# Reshaping a nanobody against a cyanobacterial DUF2605 protein

Our target is a DUF2605 domain-containing protein from Cyanophyceae: MAPAPSLPDPAGALLEEILVPLLQDYAESFDRGLLLLDHCPEAVMAATEQAELRLRLDEARRSLAAARALRAAAPSPMGLAMETITPWHRLVVEVWSLSARLRAVGIRP

Our starting nanobody is: QVQLVESGGALVQPGGSLRLSCAASGFSVSNASVRWYRQAPGKEREWVAGMLRNGLMPSYEDSVKGRFTISRDDARNTVYLQMNSLKPEDTAVYYCNVEGSDDYWGQGTQVTVSS

Predicted starting complex, target first:
Amino acid sequence: MAPAPSLPDPAGALLEEILVPLLQDYAESFDRGLLLLDHCPEAVMAATEQAELRLRLDEARRSLAAARALRAAAPSPMGLAMETITPWHRLVVEVWSLSARLRAVGIRP
Amino acid sequence: QVQLVESGGALVQPGGSLRLSCAASGFSVSNASVRWYRQAPGKEREWVAGMLRNGLMPSYEDSVKGRFTISRDDARNTVYLQMNSLKPEDTAVYYCNVEGSDDYWGQGTQVTVSS
């Protein structure tokens, strides 16, 4: 006689409902930031600053992808510490600020 | 036709409150990130508040934390900015921005905080 299948953990299901779209938003924001840099004149942001932001966005994109892969491989839902999320969110705010600066000079990629 | 329209800007005294609205037509604010910016005369447009899709991670520029609240009503296709304890430094044109597959901006609403 096979045991009845267990129901999903309600706390774990809610965690997935929150984290999956959050991590997708971060991934899209980092990609947006890289697109904005591809069109960013030095008058808006100096070339060294652009190179440094590109490196930080690339690193964040890789660390986010690794976190998403780890969570996808986990046998049950897993959370993320705010210490992990906080630097990603700060980058999102930097992308939002760059977007506004580019729009002010008519650049809307 | 596609539009974002801000409203609710007014002349208010210091300490007052306003709620700004940003109504979208021709596209949906659901499943998009939403943001408010402001621009004072002679200054760069600066980010004020933002929210990722699904209402997660609302965040604020330091000078408005605890006074401003961003929210959204997906059923009304509208983004809000509740502004409390207004200061003269908050005087600016306020713009909403919704970023999904395209980058949408409104034309702005004037907030003036003065005695």

The site is mostly helical. One stretch of the target runs from I18 through L22 and D25 to R32, another from H89 through W96 to R103, and R108 lies in a loop. The nanobody meets it with both CDR and framework residues, numbered sequentially rather than by an antibody scheme.

All the structures and outcomes here come from a prediction model, so real binding may differ. Each round makes substitutions in the best nanobody so far, the incumbent, and is compared with it.

## Round 1: L52→V + R53→Y

We begin in CDR2 with L52→V + R53→Y, which comes out far behind in the prediction. In the incumbent, L52 rests against the target's D25, Y26, H89 and W96, while R53 forms salt bridges to target D25 and E28. The variant cannot be placed reliably. Shortening the leucine or removing the charge could each be responsible.

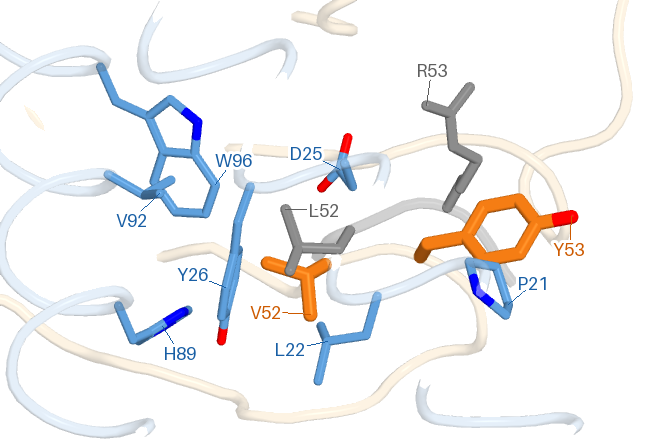
L52→V + R53→Y near target D25, Y26 and W96, with old side chains gray, new ones orange and target residues blue, as in all close-ups. Dashes in these pictures mark polar contacts in a single prediction; the text goes by what most predictions agree on, which may be fewer bonds.

## Round 2: L56→W

L56→W, also in CDR2, comes out level. Tryptophan covers the same hydrophobic target residues as leucine, I18 and L22, while the nanobody's W105 loses contact with target A100. The extra bulk seems tolerated but brings no advantage, so we keep leucine.

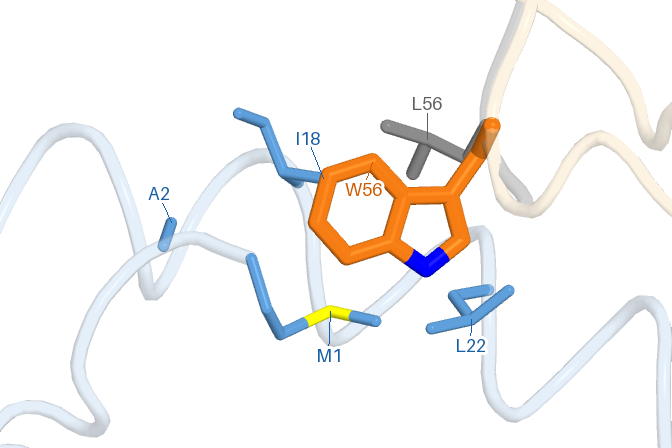
L56→W beside target I18 and L22.

## Round 3: N54→S

With N54→S, the design moves far ahead in the prediction. The CDR2 asparagine only grazes target P21. Serine settles against it and hydrogen-bonds to target D25 through both backbone and side chain. A short hydroxyl side chain plausibly lets the loop sit close to that carboxylate.

Elsewhere, the nanobody's R53 gives up its backbone bond to target D25 and its E44 loses a salt bridge to target R101, while its M57 and S59 gain packing against target I85 and H89. This becomes the incumbent.

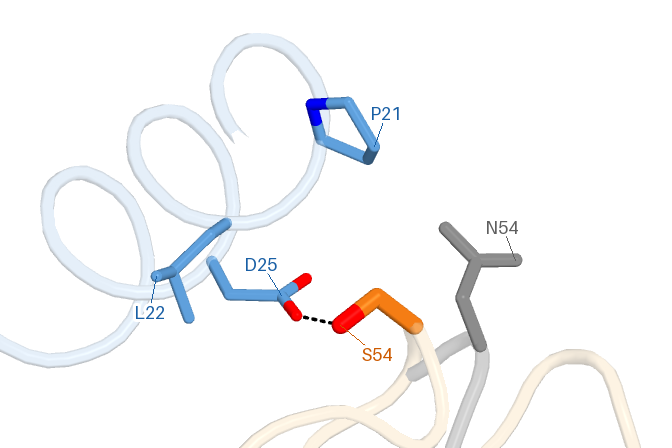
N54→S with target P21, L22 and D25.

## Round 4: S33→G + G50→L

S33→G + G50→L falls far behind, with no dependable model of the complex. Both original residues, in CDR1 and CDR2 respectively, lie at the edge of target W96. Leucine may crowd that ring, or glycine may loosen CDR1; the pair cannot tell us which.

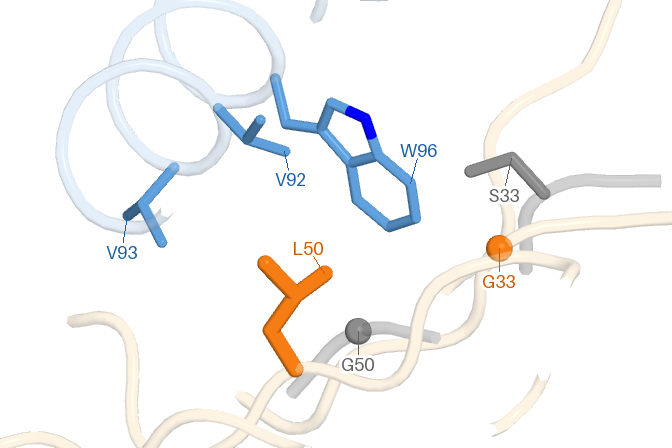
S33→G + G50→L near target V92, V93 and W96.

## Round 5: N31→G + E99→L

The prediction puts N31→G + E99→L about even with the incumbent, which stays. CDR1 position 31 has no consistent target contact either way. In CDR3, E99 trades its salt bridge with target R32 for leucine packing against the same residue. Arginine has a hydrocarbon stem as well as a charged tip, which may make this a fair exchange.

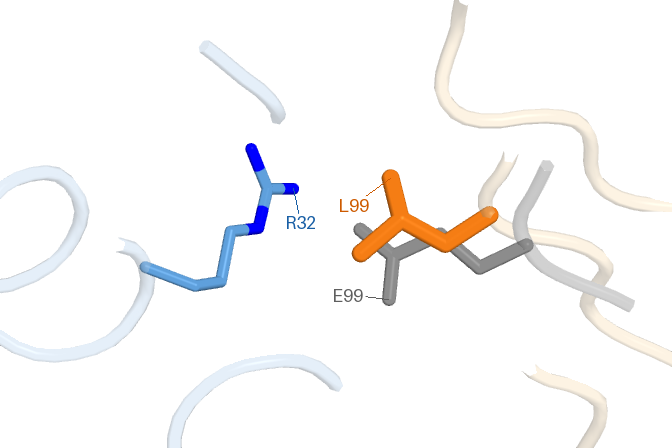
E99→L beside target R32.

## Round 6: M57→P

M57→P comes out behind. The CDR2 methionine reaches the target's hydrophobic L22 and I85, whereas proline contacts target H89 instead. The neighbouring L56 also loses target L22. Although the nanobody's R53 regains bonds to target D25, these apparently fail to compensate for the uncovered leucine or the constrained backbone.

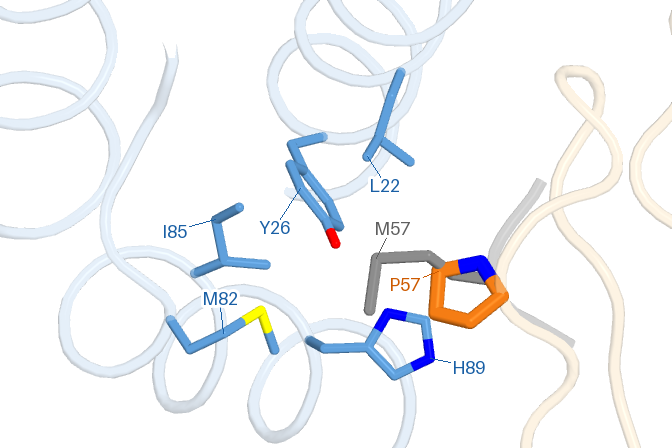
M57→P among target L22, I85 and H89.

## Round 7: R35→F + M57→W

R35→F + M57→W lands far behind in the prediction. Aromatic rings replace flexible chains that lie against the target: CDR1's R35 against W96, and M57 against L22 and I85. The model finds no convincing arrangement, so crowding at either position is only a guess.

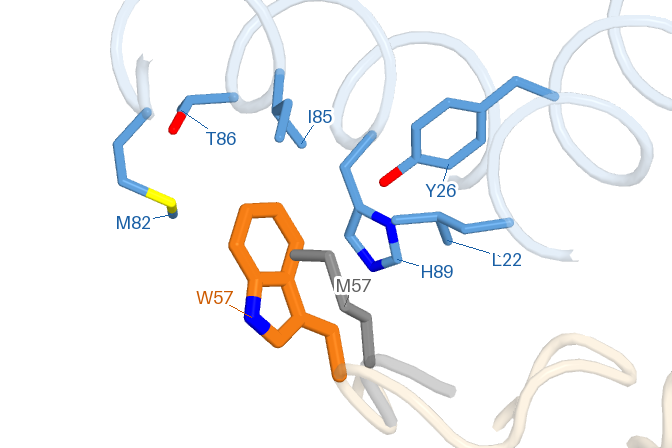
M57→W near target L22, Y26, I85 and H89.

## Round 8: L52→W + E99→H

For L52→W + E99→H, the result is far behind the incumbent, with no trustworthy placement. Histidine is unlikely to preserve E99's salt bridge to target R32, but round 5 suggests that bridge is dispensable. Suspicion leans toward tryptophan, which may not fit where leucine sits among target D25, Y26 and W96.

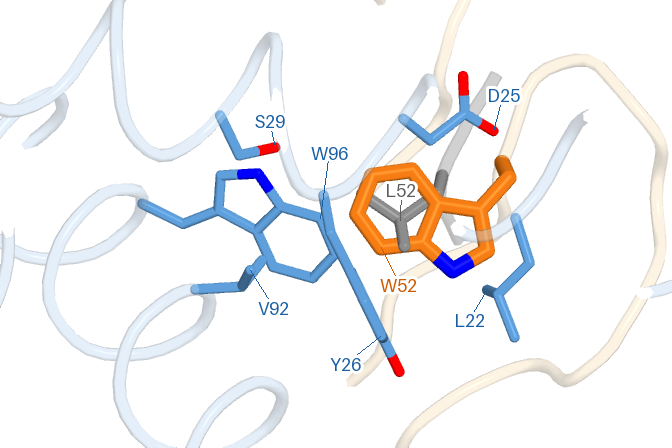
L52→W near target D25, Y26 and W96.

## Round 9: S54→A + S59→R

S54→A + S59→R, both in CDR2, comes out far behind. Alanine keeps the contact with target P21 and the backbone bond to target D25, but cannot make the side-chain bond. Arginine still touches target H89, without serine's hydrogen bond. The serine hydroxyls therefore look valuable, though we cannot divide the loss between them.

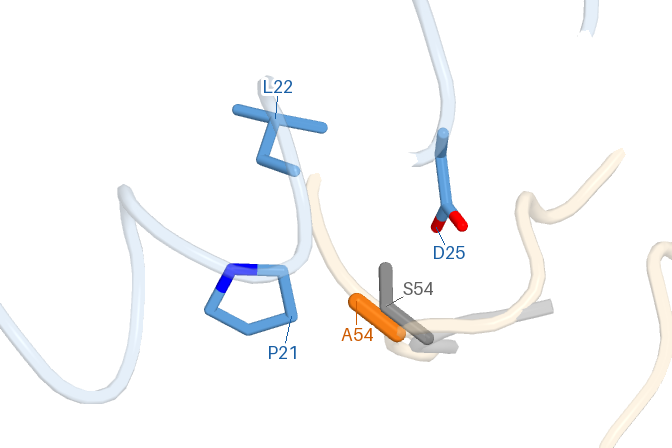
S54→A with target P21, L22 and D25.

## Round 10: G50→T + L52→S

The prediction places G50→T + L52→S behind. Threonine leans against target W96, while serine hydrogen-bonds to target D25 but loses leucine's contacts with target Y26 and W96.

The whole nanobody shifts. Its Y37 and S59 lose hydrogen bonds to target W96 and H89, and its R35 approaches the like charges of target R32 and R103. New local contacts seem a poor trade for that rearrangement.

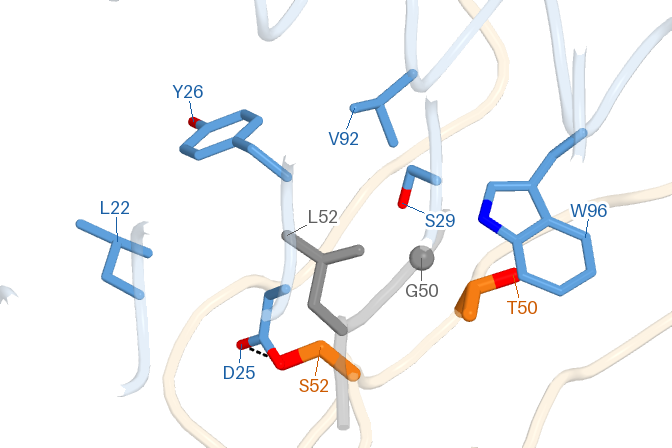
G50→T + L52→S near target D25, Y26 and W96.

## Round 11: R35→Y + D103→P

R35→Y + D103→P trails far behind. Tyrosine stays against target W96 and even adds a hydrogen bond to it. In CDR3, however, proline loses D103's backbone hydrogen bond to target R108 and only brushes target R103 and R108. Proline lacks both an amide hydrogen and a negative charge, which may matter among these arginines, but tyrosine could share the blame.

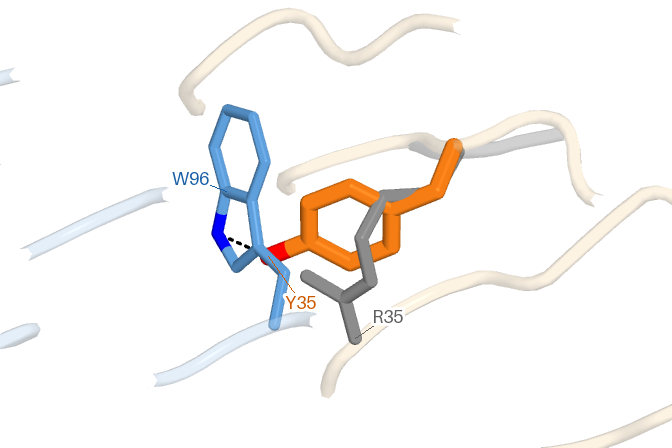
R35→Y beside target W96.

## Round 12: R53→N + L56→W

With R53→N + L56→W, the design comes out behind. Asparagine replaces the salt bridge to target E28 with a neutral hydrogen bond and adds a backbone bond to target D25. Tryptophan keeps target I18 but this time loses L22. Since L56→W alone made little difference earlier, the missing charge is a reasonable suspect, although the incumbent has changed since then.

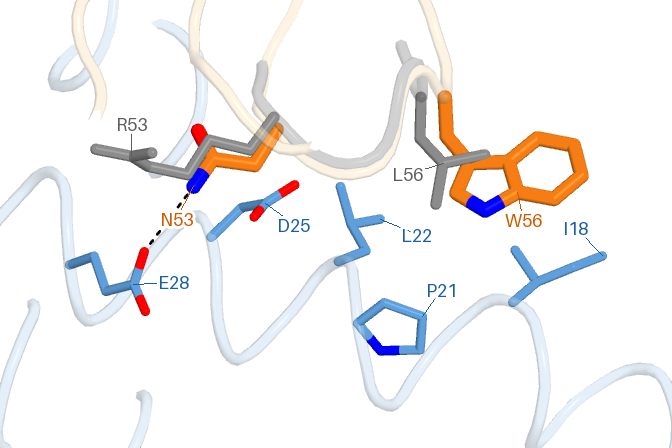
R53→N + L56→W along target I18, L22, D25 and E28.

## Round 13: S33→E + E99→L

S33→E + E99→L comes out ahead in the prediction. Where serine scarcely reaches target W96, the longer glutamate forms a hydrogen bond, presumably accepting it from the indole NH. L99 again replaces the salt bridge to target R32 with packing.

The level result in round 5 points toward E33 as the useful change, but neither substitution is tested alone. We carry both forward in the new incumbent.

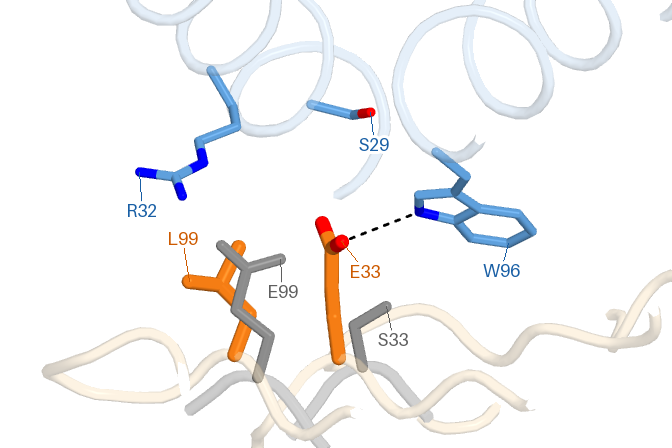
S33→E + E99→L with target S29, R32 and W96.

## Round 14: D102→W

D102→W finishes level, and the incumbent stays. This CDR3 position makes only glancing contact with target R108, whichever residue it holds. Tryptophan can stack against arginine, but here it gains no such contact.

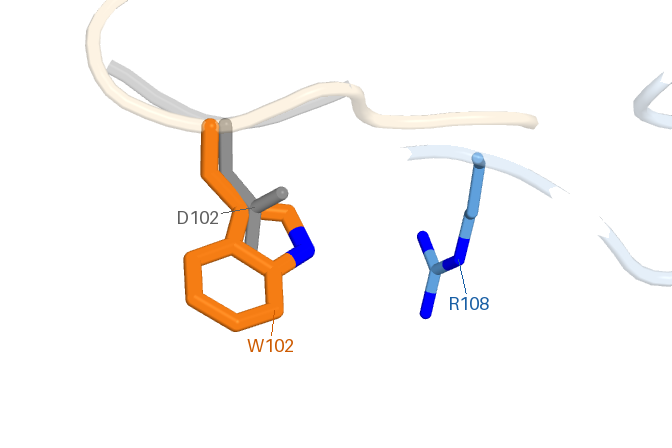
D102→W near target R108.

## Round 15: R35→N + R53→S

R35→N + R53→S drops far behind in the prediction. Asparagine still contacts target W96, but serine loses the salt bridge to target E28 and merely skims D25. The nanobody's Y37 also loses packing against target W96, and its D103 loses a salt bridge to target R32. Shortening both arginines appears to disturb the interface well beyond their own positions.

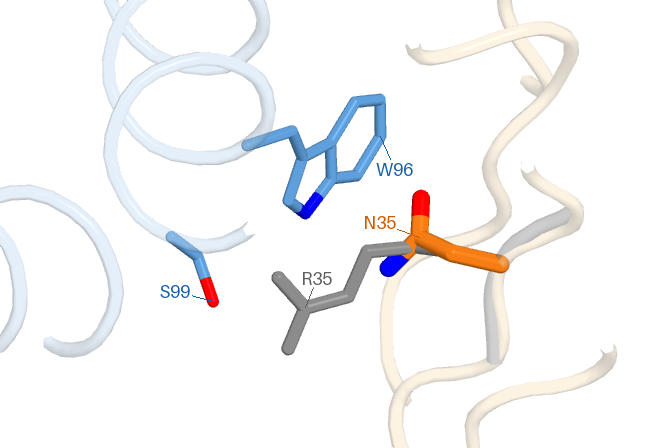
R35→N beside target W96 and S99.

## Round 16: G50→D + L56→F

G50→D + L56→F comes out far behind, and the model cannot settle on a complex. L56 lies against target I18, P21 and L22, and that position has accepted a larger ring before. A charged side chain beside target W96 is thus the likelier problem. Leucine, threonine and aspartate at position 50 all appear in losing pairs, hinting at little spare room.

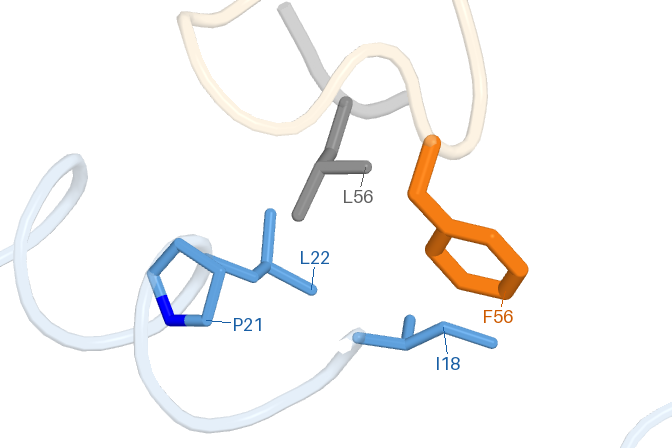
L56→F beside target I18, P21 and L22.

## Round 17: L52→I

L52→I, on its own, falls far behind in the prediction. Isoleucine keeps contact with target D25 and W96 but loses Y26, and the nanobody's distant D103 loses its backbone bond to target R108. These changes hardly explain so large a drop. Still, the two side chains are isomers, so shape seems to matter here: isoleucine branches closer to the backbone.

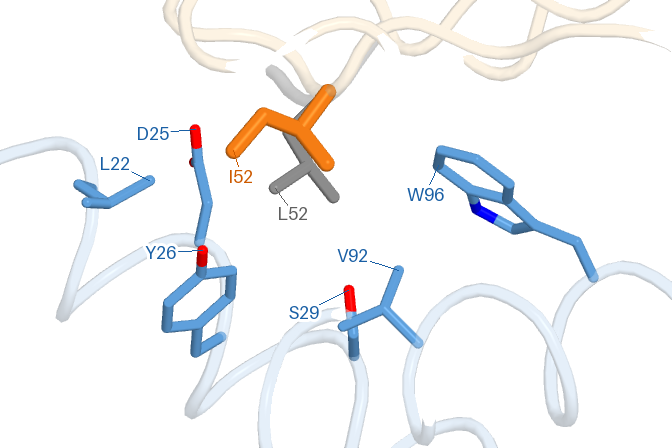
L52→I among target D25, Y26 and W96.

## Round 18: M57→V + P58→T

M57→V + P58→T comes out ahead and becomes the incumbent. Valine keeps methionine's contact with target L22 and adds Y26. Threonine lightly touches target H89, where proline has no consistent contact.

Around them, the nanobody's L52 exchanges target Y26 for V92, and its S59 gains target W96, although its R35 nears the like charge of target R32. Compact hydrophobic packing, a freer CDR2 backbone, or both could explain the gain.

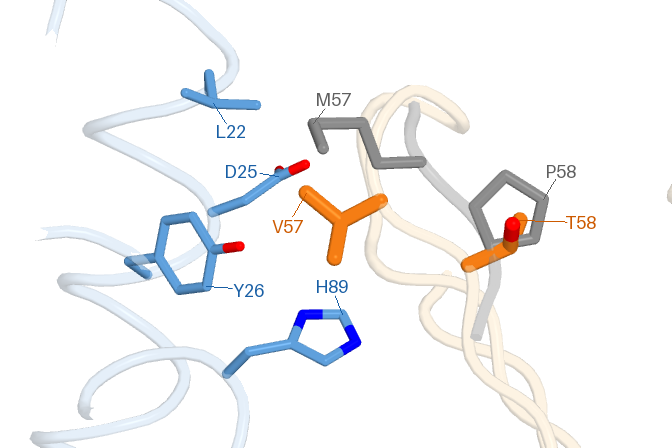
M57→V + P58→T near target L22, Y26 and H89.

## The resulting design

The best design carries S33→E + N54→S + M57→V + P58→T + E99→L. It comes out far ahead of the start, with a confidently predicted interface.

Its sequence is: QVQLVESGGALVQPGGSLRLSCAASGFSVSNAEVRWYRQAPGKEREWVAGMLRSGLVTSYEDSVKGRFTISRDDARNTVYLQMNSLKPEDTAVYYCNVLGSDDYWGQGTQVTVSS

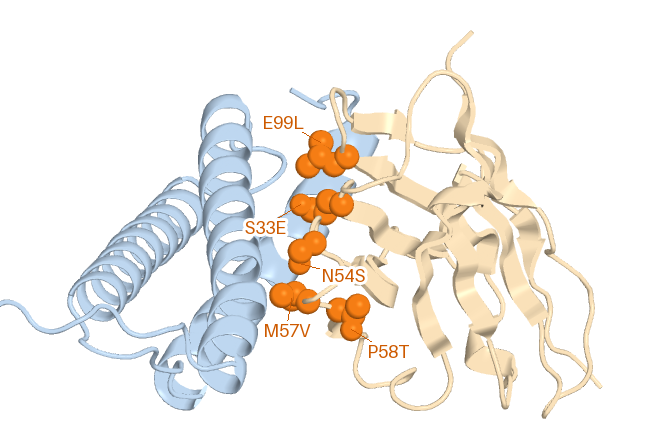
The final complex, with the target pale blue, the nanobody pale orange and side chains that differ from the start as orange spheres.

## What this target wants from a binder

The predictions favor surrounding target W96. The nanobody's R35, Y37, W47, L52 and S59 all lie against it, E33 hydrogen-bonds to it, and Y37 bonds to its backbone. The framework residues Y37, W47 and W105 also cover target V93, A100 and R103, though none is varied here.

In CDR2, the favored pattern is leucine at 52, a positive charge at 53 for target E28, and small hydroxyl side chains at 54 and 59 for target D25 and H89. Hydrophobic residues at 56 and 57 cover target I18, P21, L22 and Y26, with valine at 57 favored alongside threonine at 58. Serine at 54 and leucine at 52 have the clearest support, because single substitutions test them.

In CDR3, the best design uses leucine at 99 against target R32 and aspartates at 102 and 103 for salt bridges to target R108 and R32, respectively, although 102 looks tolerant.

The predictions argue against replacing L52, even with its isomer, and against proline at 57. Less firmly, since the evidence comes from pairs, they discourage enlarging G50, replacing R35 or R53, and putting proline at 103. Extra aromatic bulk brings no predicted gain wherever it is tried.